Researcher: A lone tryptophan marks this site on the type I-E CRISPR-associated protein Cse2/CasB from Pseudomonadota.

The target is: MSDNGKTPRAIALRWWSTHIGARDSAAARALAARLRRAAPMAVLCEPAVQDLARALGIGPGRAGEIVRLAGLLAELREHDGATLARRLGGADPVLSRLRFQRLMRAEGEELTALLRRAIVMADRRCNVGVLANDLLHWETARPHWCFHYFGAEAPGDELKETIE

The starting 90-residue minibinder is: EYKLILKATAKKDDASYKAKVTIYDKKLGKDVTVNLYFYAEDKENGYYPAYGVPVKGKSSSSPYHFKVKVIEIDKDKKNKEVVVEVEQKE

Predicted structure:
Amino acid sequence: MSDNGKTPRAIALRWWSTHIGARDSAAARALAARLRRAAPMAVLCEPAVQDLARALGIGPGRAGEIVRLAGLLAELREHDGATLARRLGGADPVLSRLRFQRLMRAEGEELTALLRRAIVMADRRCNVGVLANDLLHWETARPHWCFHYFGAEAPGDELKETIE
Amino acid sequence: EYKLILKATAKKDDASYKAKVTIYDKKLGKDVTVNLYFYAEDKENGYYPAYGVPVKGKSSSSPYHFKVKVIEIDKDKKNKEVVVEVEQKE
Repeated sequence: MSDNGKTPRAIALRWWSTHIGARDSAAARALAARLRRAAPMAVLCEPAVQDLARALGIGPGRAGEIVRLAGLLAELREHDGATLARRLGGADPVLSRLRFQRLMRAEGEELTALLRRAIVMADRRCNVGVLANDLLHWETARPHWCFHYFGAEAPGDELKETIE
Repeated sequence: EYKLILKATAKKDDASYKAKVTIYDKKLGKDVTVNLYFYAEDKENGYYPAYGVPVKGKSSSSPYHFKVKVIEIDKDKKNKEVVVEVEQKE
């Protein structure tokens, strides 16, 4: 089920919607609160986080990525079609150009902290699946963030179907 | 198991296609409006897995599970609008 041809975007959106985004669920609100503030080992001990790791096919060698992912997704209260970078940018940007440049250069725990603040600045709303995929492929994602931040379309991600 | 429930127009928004659809939720005995999302790269066996995130109000699920089949593409709009058949998982 979890790995049956689905991409990280779809896996993360399903996971978030089930465990965090169910606004009528006290359990979801409690989990989100714990994930936003828990130490890494406490995050890894959450059954929901283990479900996410298994669905993504990620094991102990990449535990830090799962901890960061779960914590950042827990900051989101609403899924939207727009990417985080687009919501932060534009002609009148929510996140200043200088702070965006710093975000694009950040690594490790600094990257996580800056992303957490950026999510809050974006009213805790963005495309959940895209954010998750970007976090798992950060080096590839960064150019797309730059185009979205400045209001342009990033390459890729269109249907290339032919209907006969 | 899935059953065809409707046709919809899905529009591309950044990295995902989105359609707003209303379904009947048997558990609640009422209609629920969801934003249905799918990603172009998730195609499997002619269908896309799709997830309906409730817009507002009560729902019996989060997400609702669908699969969609693209049946028409607007080539003049560079495939940014597509017509889909939506099937809901029972």

Modeller: All structures and binding effects here are computed predictions, not experimental measurements. Mutations are always in the binder, and the residues they touch are the target's. Each candidate is compared with the baseline, the best design so far, and its mutations are dropped unless it becomes the baseline.

Researcher: Strand residue Val53 grazes target Leu13, Ser17 and His79, and Lys89 grazes Met1. Should Val53→Phe with Lys89→Glu count as a gain of binding?

Modeller: Yes, it gains predicted binding and becomes the baseline. Phe53 packs against Leu13, Trp16, Ser17 and His79, while Glu89 has no steady partner. The pose shifts, bringing binder Tyr17 to target Ile163. The ring probably fills space that valine cannot, though neither mutation is tested alone.

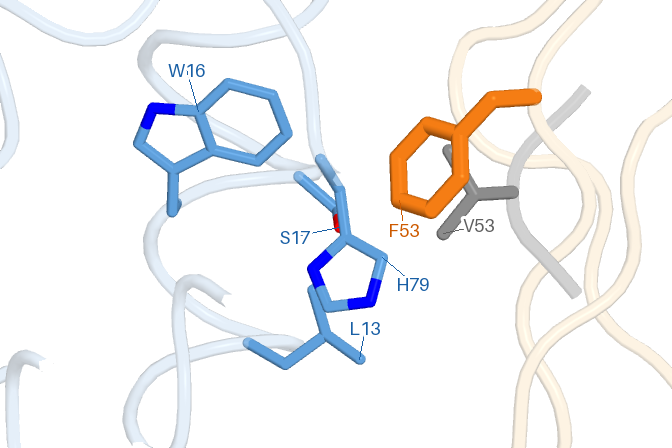
Val53→Phe, with the old side chain gray, the new one orange, and target Leu13, Trp16, Ser17 and His79 blue. Throughout, dashed lines are the polar contacts of just the one model drawn; a bond that most other predictions lack is treated as absent in the text.

Researcher: Loop residues Asp14 and Glu41 form salt bridges with target Arg86 and Arg9 respectively, and Tyr48 touches Ile163. How would Asp14→Leu, Glu41→Trp and Tyr48→Met change the interaction?

Modeller: They are predicted to weaken it greatly. No reliable pose emerges, plausibly because two arginines lose their acidic partners.

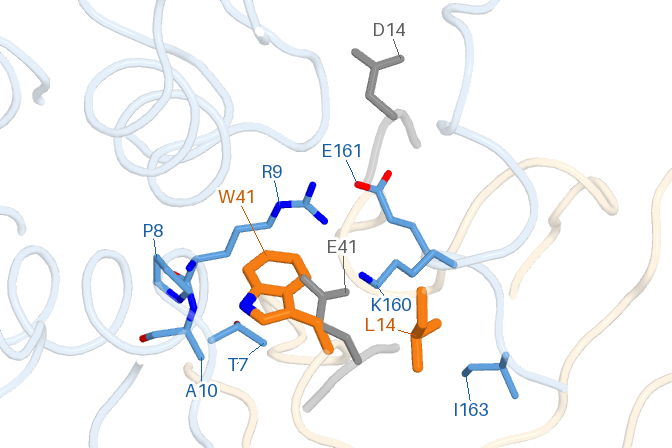
Asp14→Leu and Glu41→Trp overlaid on the baseline pose, with target Thr7, Arg9 and Glu161.

Researcher: Tyr17 hydrogen-bonds to target Ile163's backbone, and Phe53 lies against Trp16. Is the binder worse after Tyr17→Gln and Phe53→Asp?

Modeller: Yes, predicted binding is far worse. Its placement is uncertain, but two rings disappear, and burying aspartate beside Leu13 and Trp16 is probably costly.

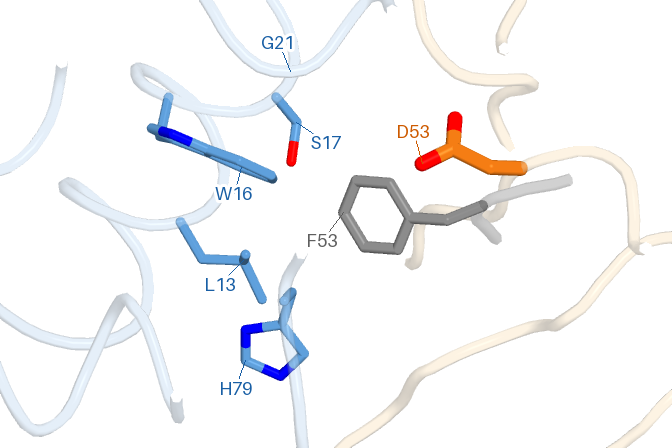
Phe53→Asp overlaid on the baseline pose, with target Leu13, Trp16 and His79.

Researcher: In the loops, Ala15 grazes target Val130, Ser59 grazes Asp24, and Asn79 hydrogen-bonds to Ile163's backbone. Is Ala15→Thr, Ser59→Ala and Asn79→Val a gain, a loss or neutral?

Modeller: A large predicted loss, without a dependable pose. Valine's side chain cannot hydrogen-bond, which may contribute.

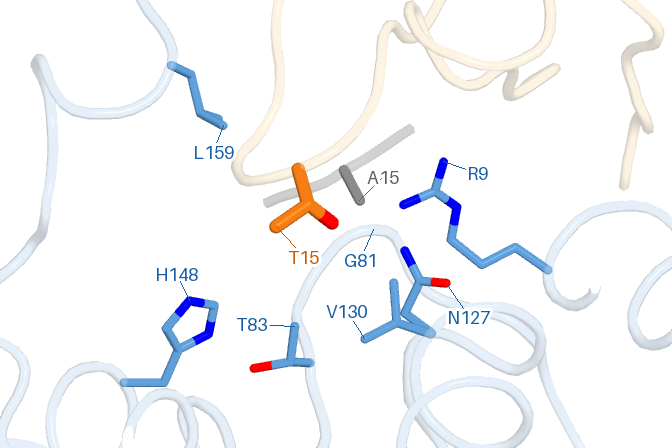
Ala15→Thr, with target Arg9, Gly81, Asn127 and Val130.

Researcher: Tyr37 rests on target His79, Asp42 brushes Thr7 and Ala10, and Pro63 meets Ser17. Do Tyr37→Gln, Asp42→Ile and Pro63→Gln gain binding?

Modeller: No, predicted binding falls sharply. The pose is unresolved; flexible glutamines may replace the two packed rings poorly.

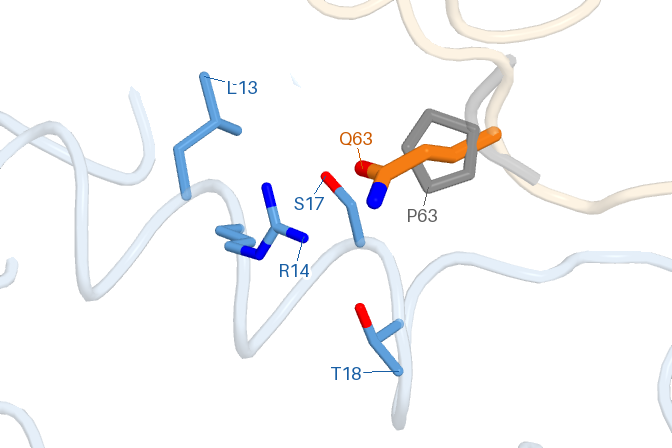
Pro63→Gln overlaid on the baseline pose, with target Arg14, Ser17 and Thr18.

Researcher: Asp14 holds target Thr83 and Arg86, Tyr37 touches His79, and Ile73 touches Ile163. What would Asp14→Tyr, Tyr37→Glu and Ile73→Lys do to the interaction?

Modeller: They would weaken it in the prediction. In a different pose, Tyr14 hydrogen-bonds to Arg86 and Glu37 to His79, while Lys73 only skims the target's C-terminal tail. These bonds apparently cannot repay the lost salt bridge and nonpolar packing.

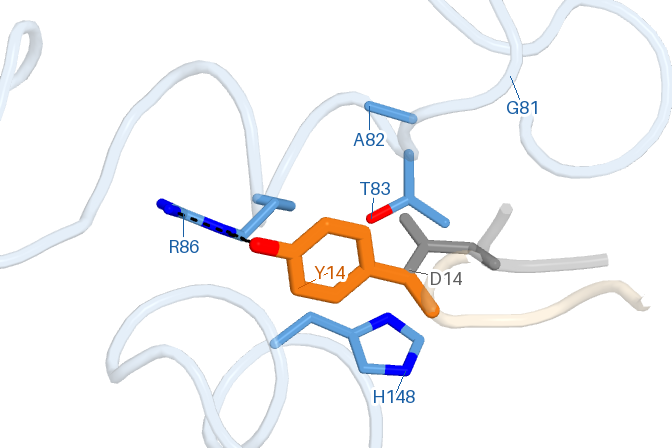
Asp14→Tyr, with target Ala82, Thr83 and Arg86.

Researcher: Strand residues Phe38 and Phe53 contact target Ile163 and the Trp16 patch respectively. Is binding worse after Phe38→Gln and Phe53→Arg?

Modeller: Yes, it is expected to be far worse, and no clear pose forms. Both surfaces probably prefer nonpolar partners.

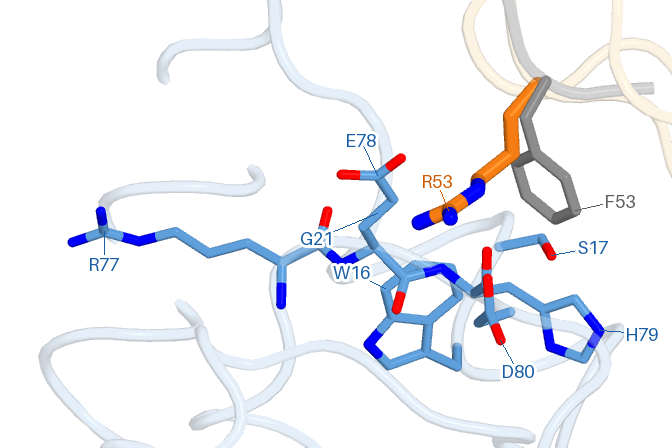
Phe53→Arg overlaid on the baseline pose, with target Trp16, Ser17 and His79.

Researcher: Strand residue Tyr51 lies on target Leu13 and Arg14, Ser59 grazes Asp24, and Lys80 pairs with Glu153. How do you label Tyr51→Val, Ser59→Gln and Lys80→Arg: gain, loss or neutral?

Modeller: A large predicted gain, making this the baseline. Val51 keeps both contacts, Gln59 packs against Glu78 and His79 and hydrogen-bonds to the latter's backbone, and Arg80 merely brushes Thr162. Binder Tyr39 gains packing against target Asn127, Gly129 and Val130. Perhaps the smaller valine lets the binder settle while the longer glutamine spans a gap, but their shares cannot be separated.

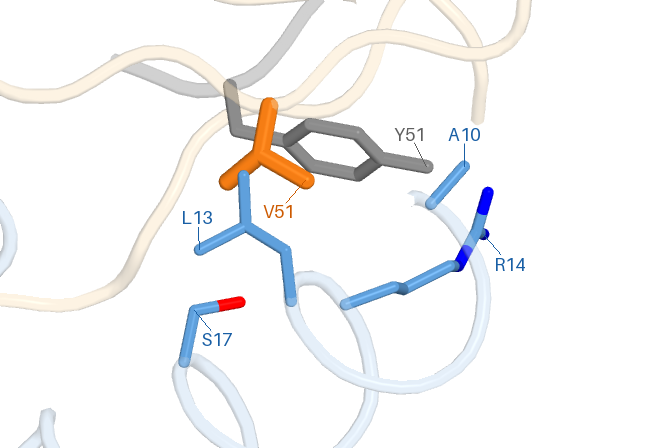
Tyr51→Val, with target Ala10, Leu13, Arg14 and Ser17.

Researcher: Tyr39 now nestles between target Leu13 and Val130, hydrogen-bonding to Asn127 and Gly129, while Val82 touches Ile163. Is Tyr39→Gly with Val82→Glu a gain of binding?

Modeller: No, it loses heavily in predicted binding. No pose is trustworthy, but glycine likely leaves a cavity, and glutamate suits an isoleucine partner poorly.

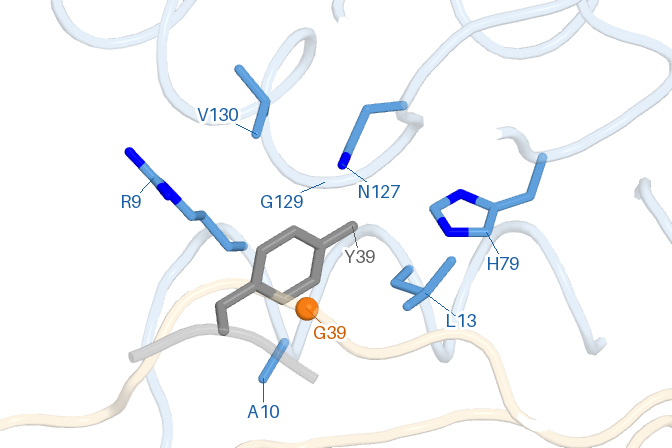
Tyr39→Gly, with target Leu13, Asn127, Gly129 and Val130.

Researcher: Tyr17 holds target Ile163, Tyr39 holds Asn127, and Asp42 pairs with Arg9 and bonds to the Arg9 and Ala10 backbone. How would Tyr17→Ile, Tyr39→Trp and Asp42→Leu affect the interaction?

Modeller: They would greatly weaken the modelled interaction, leaving the pose undetermined. Aspartate suits the exposed backbone amides at a helix's start, so losing it may matter, as may losing both tyrosine hydroxyls.

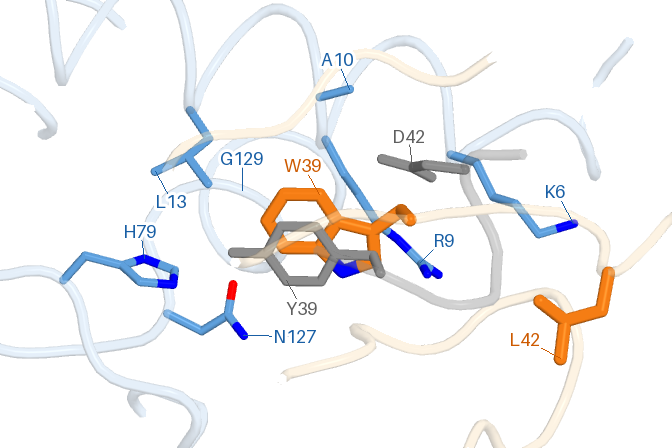
Tyr39→Trp and Asp42→Leu, with target Arg9, Ala10 and Asn127.

Researcher: Tyr37 leans on target His79, while loop residues Lys43 and Glu44 hardly reach Thr7. Is the binder worse after Tyr37→Ile, Lys43→Glu and Glu44→Gly?

Modeller: Yes, it is predicted to bind worse. Glu43 hydrogen-bonds to Thr7, but Ile37 only skims His79 and Gly44 has no steady contact. The pose shifts, loosening binder Asp14 from target Thr83 and Arg86, which may outweigh the new bonds.

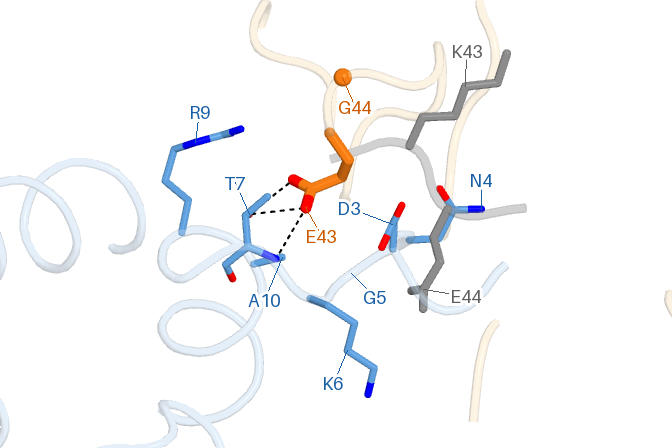
Lys43→Glu and Glu44→Gly, with target Lys6, Thr7 and Arg9.

Researcher: Glu41 pairs with target Arg9, Tyr48 touches Ile163, and Ser60 hydrogen-bonds to Arg23 and Asp24. Gain, loss or neutral for Glu41→Asp, Tyr48→Trp and Ser60→Tyr?

Modeller: A large computed loss. Asp41 keeps the salt bridge, but the pose shifts, Trp48 loses steady contact, and Tyr60 only grazes Asp24. The bulkier rings may not fit.

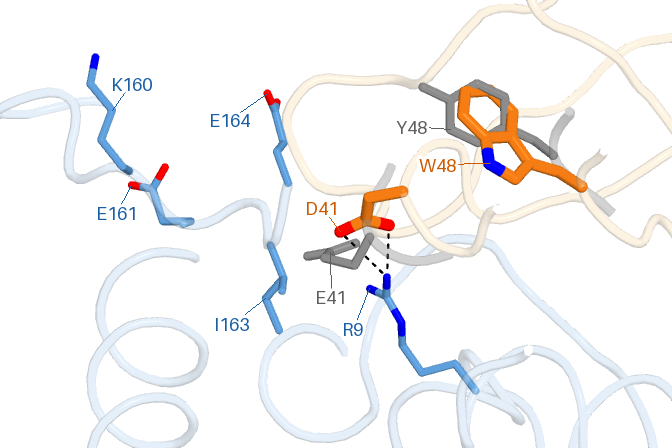
Glu41→Asp and Tyr48→Trp, with target Arg9, Glu161 and Ile163.

Researcher: Asp14 grips target Thr83 and Arg86, Ser16 hydrogen-bonds to Asn127, and Lys43 brushes Lys6 and Thr7. Should Asp14→Trp, Ser16→Asn and Lys43→Asp count as a gain?

Modeller: No, predicted binding drops steeply. In the shifted pose, Trp14 and Asp43 lack steady partners and Asn16 scarcely reaches Asn127. The broken polar network is a likely cause.

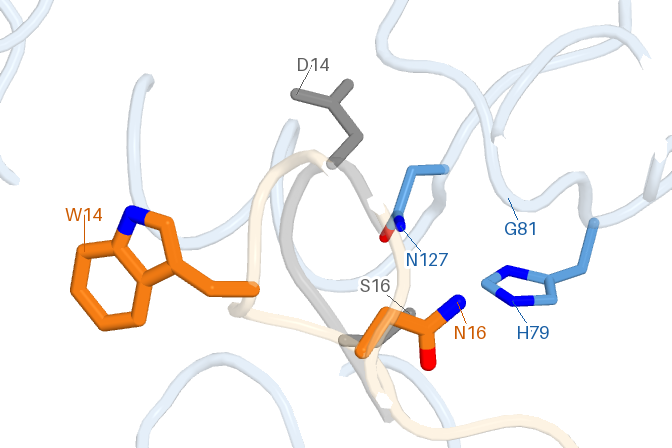
Asp14→Trp and Ser16→Asn, with the baseline binder overlaid on the new pose beside target His79, Gly81 and Asn127.

Researcher: Val51 touches target Leu13 and Arg14, and strand residue His65 hydrogen-bonds to Arg14. How would Val51→Tyr and His65→Tyr change the interaction?

Modeller: They are expected to weaken it greatly. Both tyrosines pack against Arg14, but the hydrogen bond goes, and the shifted binder loses contacts at Asn127 and Gly129. Crowding against the helix could explain this.

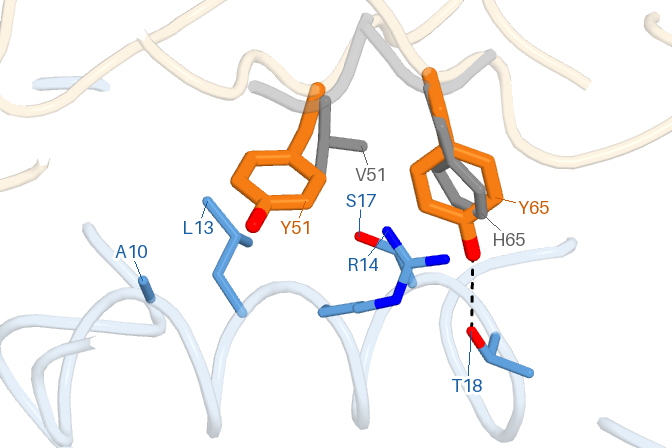
Val51→Tyr and His65→Tyr, with target Leu13, Arg14 and Ser17.

Researcher: Asp14 pairs with target Arg86, Ala15 grazes Val130, and Ser60 bonds to Arg23 and Asp24. Is binding worse after Asp14→Thr, Ala15→Thr and Ser60→Ile?

Modeller: Yes, modelled binding is worse. The pose shifts: Thr14 hydrogen-bonds to Asp157's backbone, Thr15 bonds to Arg9, and Ile60 rests on Arg23. These seem poor substitutes for the original salt bridge and hydrogen bonds.

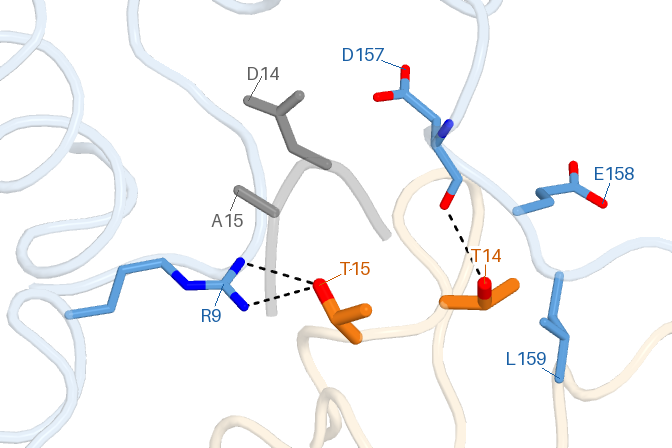
Asp14→Thr and Ala15→Thr, with the baseline binder overlaid on the new pose beside target Arg9 and Asp157.

Researcher: Asp14 and Glu41 pair with target Arg86 and Arg9, while Glu44 brushes Thr7. What label fits Asp14→Leu, Glu41→Tyr and Glu44→Leu?

Modeller: A large loss of predicted binding. This candidate has no convincing pose, probably because neither salt bridge can form.

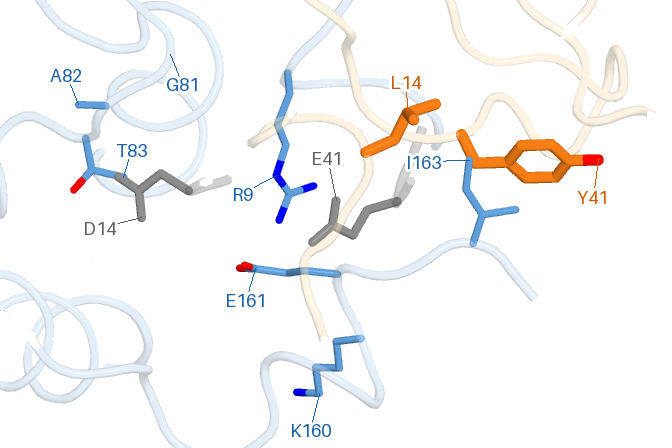
Asp14→Leu and Glu41→Tyr overlaid on the baseline pose, with target Arg9, Ala82 and Thr83.

Researcher: Gln59 engages target Glu78 and His79, and Lys78 skims Thr162. Do Gln59→Leu and Lys78→Gln gain binding?

Modeller: No, they lose much predicted binding, and the placement is unclear. Leucine lacks glutamine's amide, suggesting that the hydrogen bond to His79 matters, although Gln78 may contribute.

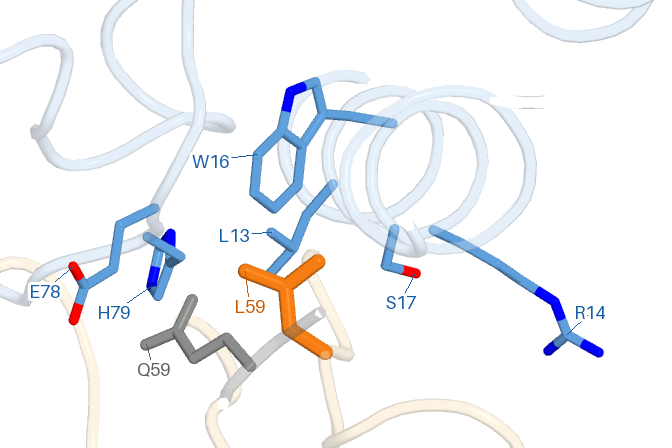
Gln59→Leu overlaid on the baseline pose, with target Trp16, Glu78 and His79.

Researcher: Val51 meets target Leu13 and Arg14, Gln59 holds His79, and Ile73 touches Ile163 and Glu164. How would Val51→Tyr, Gln59→Ser and Ile73→Leu change the interaction?

Modeller: They would weaken it greatly, by prediction. Tyr51 keeps both contacts and Leu73 meets Glu161 and Ile163, but Ser59 only grazes Asp24. As the pose shifts, binder Tyr39 loses target Val130. This fits a benefit from Val51 and Gln59 without isolating either.

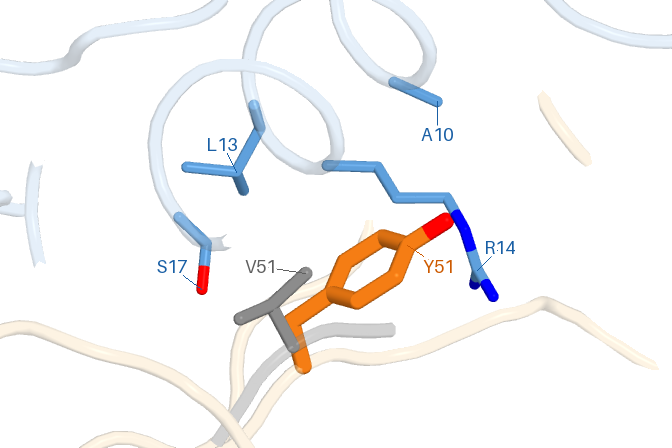
Val51→Tyr, with target Ala10, Leu13 and Arg14.

Researcher: Which candidate is best overall?

Modeller: The one carrying Tyr51→Val, Val53→Phe, Ser59→Gln, Lys80→Arg and Lys89→Glu. It is predicted to bind far better than the start, with a confidently modelled interface in which Glu89 now pairs with target Arg14.

Its sequence is: EYKLILKATAKKDDASYKAKVTIYDKKLGKDVTVNLYFYAEDKENGYYPAVGFPVKGKQSSSPYHFKVKVIEIDKDKKNREVVVEVEQEE

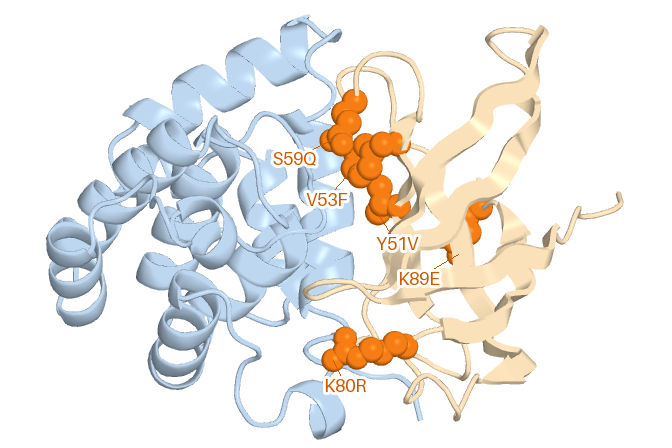
The final complex, with the target pale blue, the binder pale orange, and side chains that differ from the start as orange spheres.

Researcher: What does this target want from a binder?

Modeller: The predictions favor an aromatic ring at binder position 53 against target Leu13, Trp16 and His79, a compact nonpolar residue at 51, and glutamine at 59 to reach His79's backbone. They favor keeping binder Tyr39 beside target Asn127, Tyr37 on His79, and the hydrogen bonds of binder Ser16, Ser60 and His65. Acids at 14, 41 and 42 complement target Arg86 and Arg9, while binder Tyr17, Tyr48, Ile73 and Val82 cradle target Ile163.

They disfavor charge at 53 or 82, bulky residues at 51 or 60, and stripping the acids that face arginines. Because every candidate combines mutations, each preference remains an inference.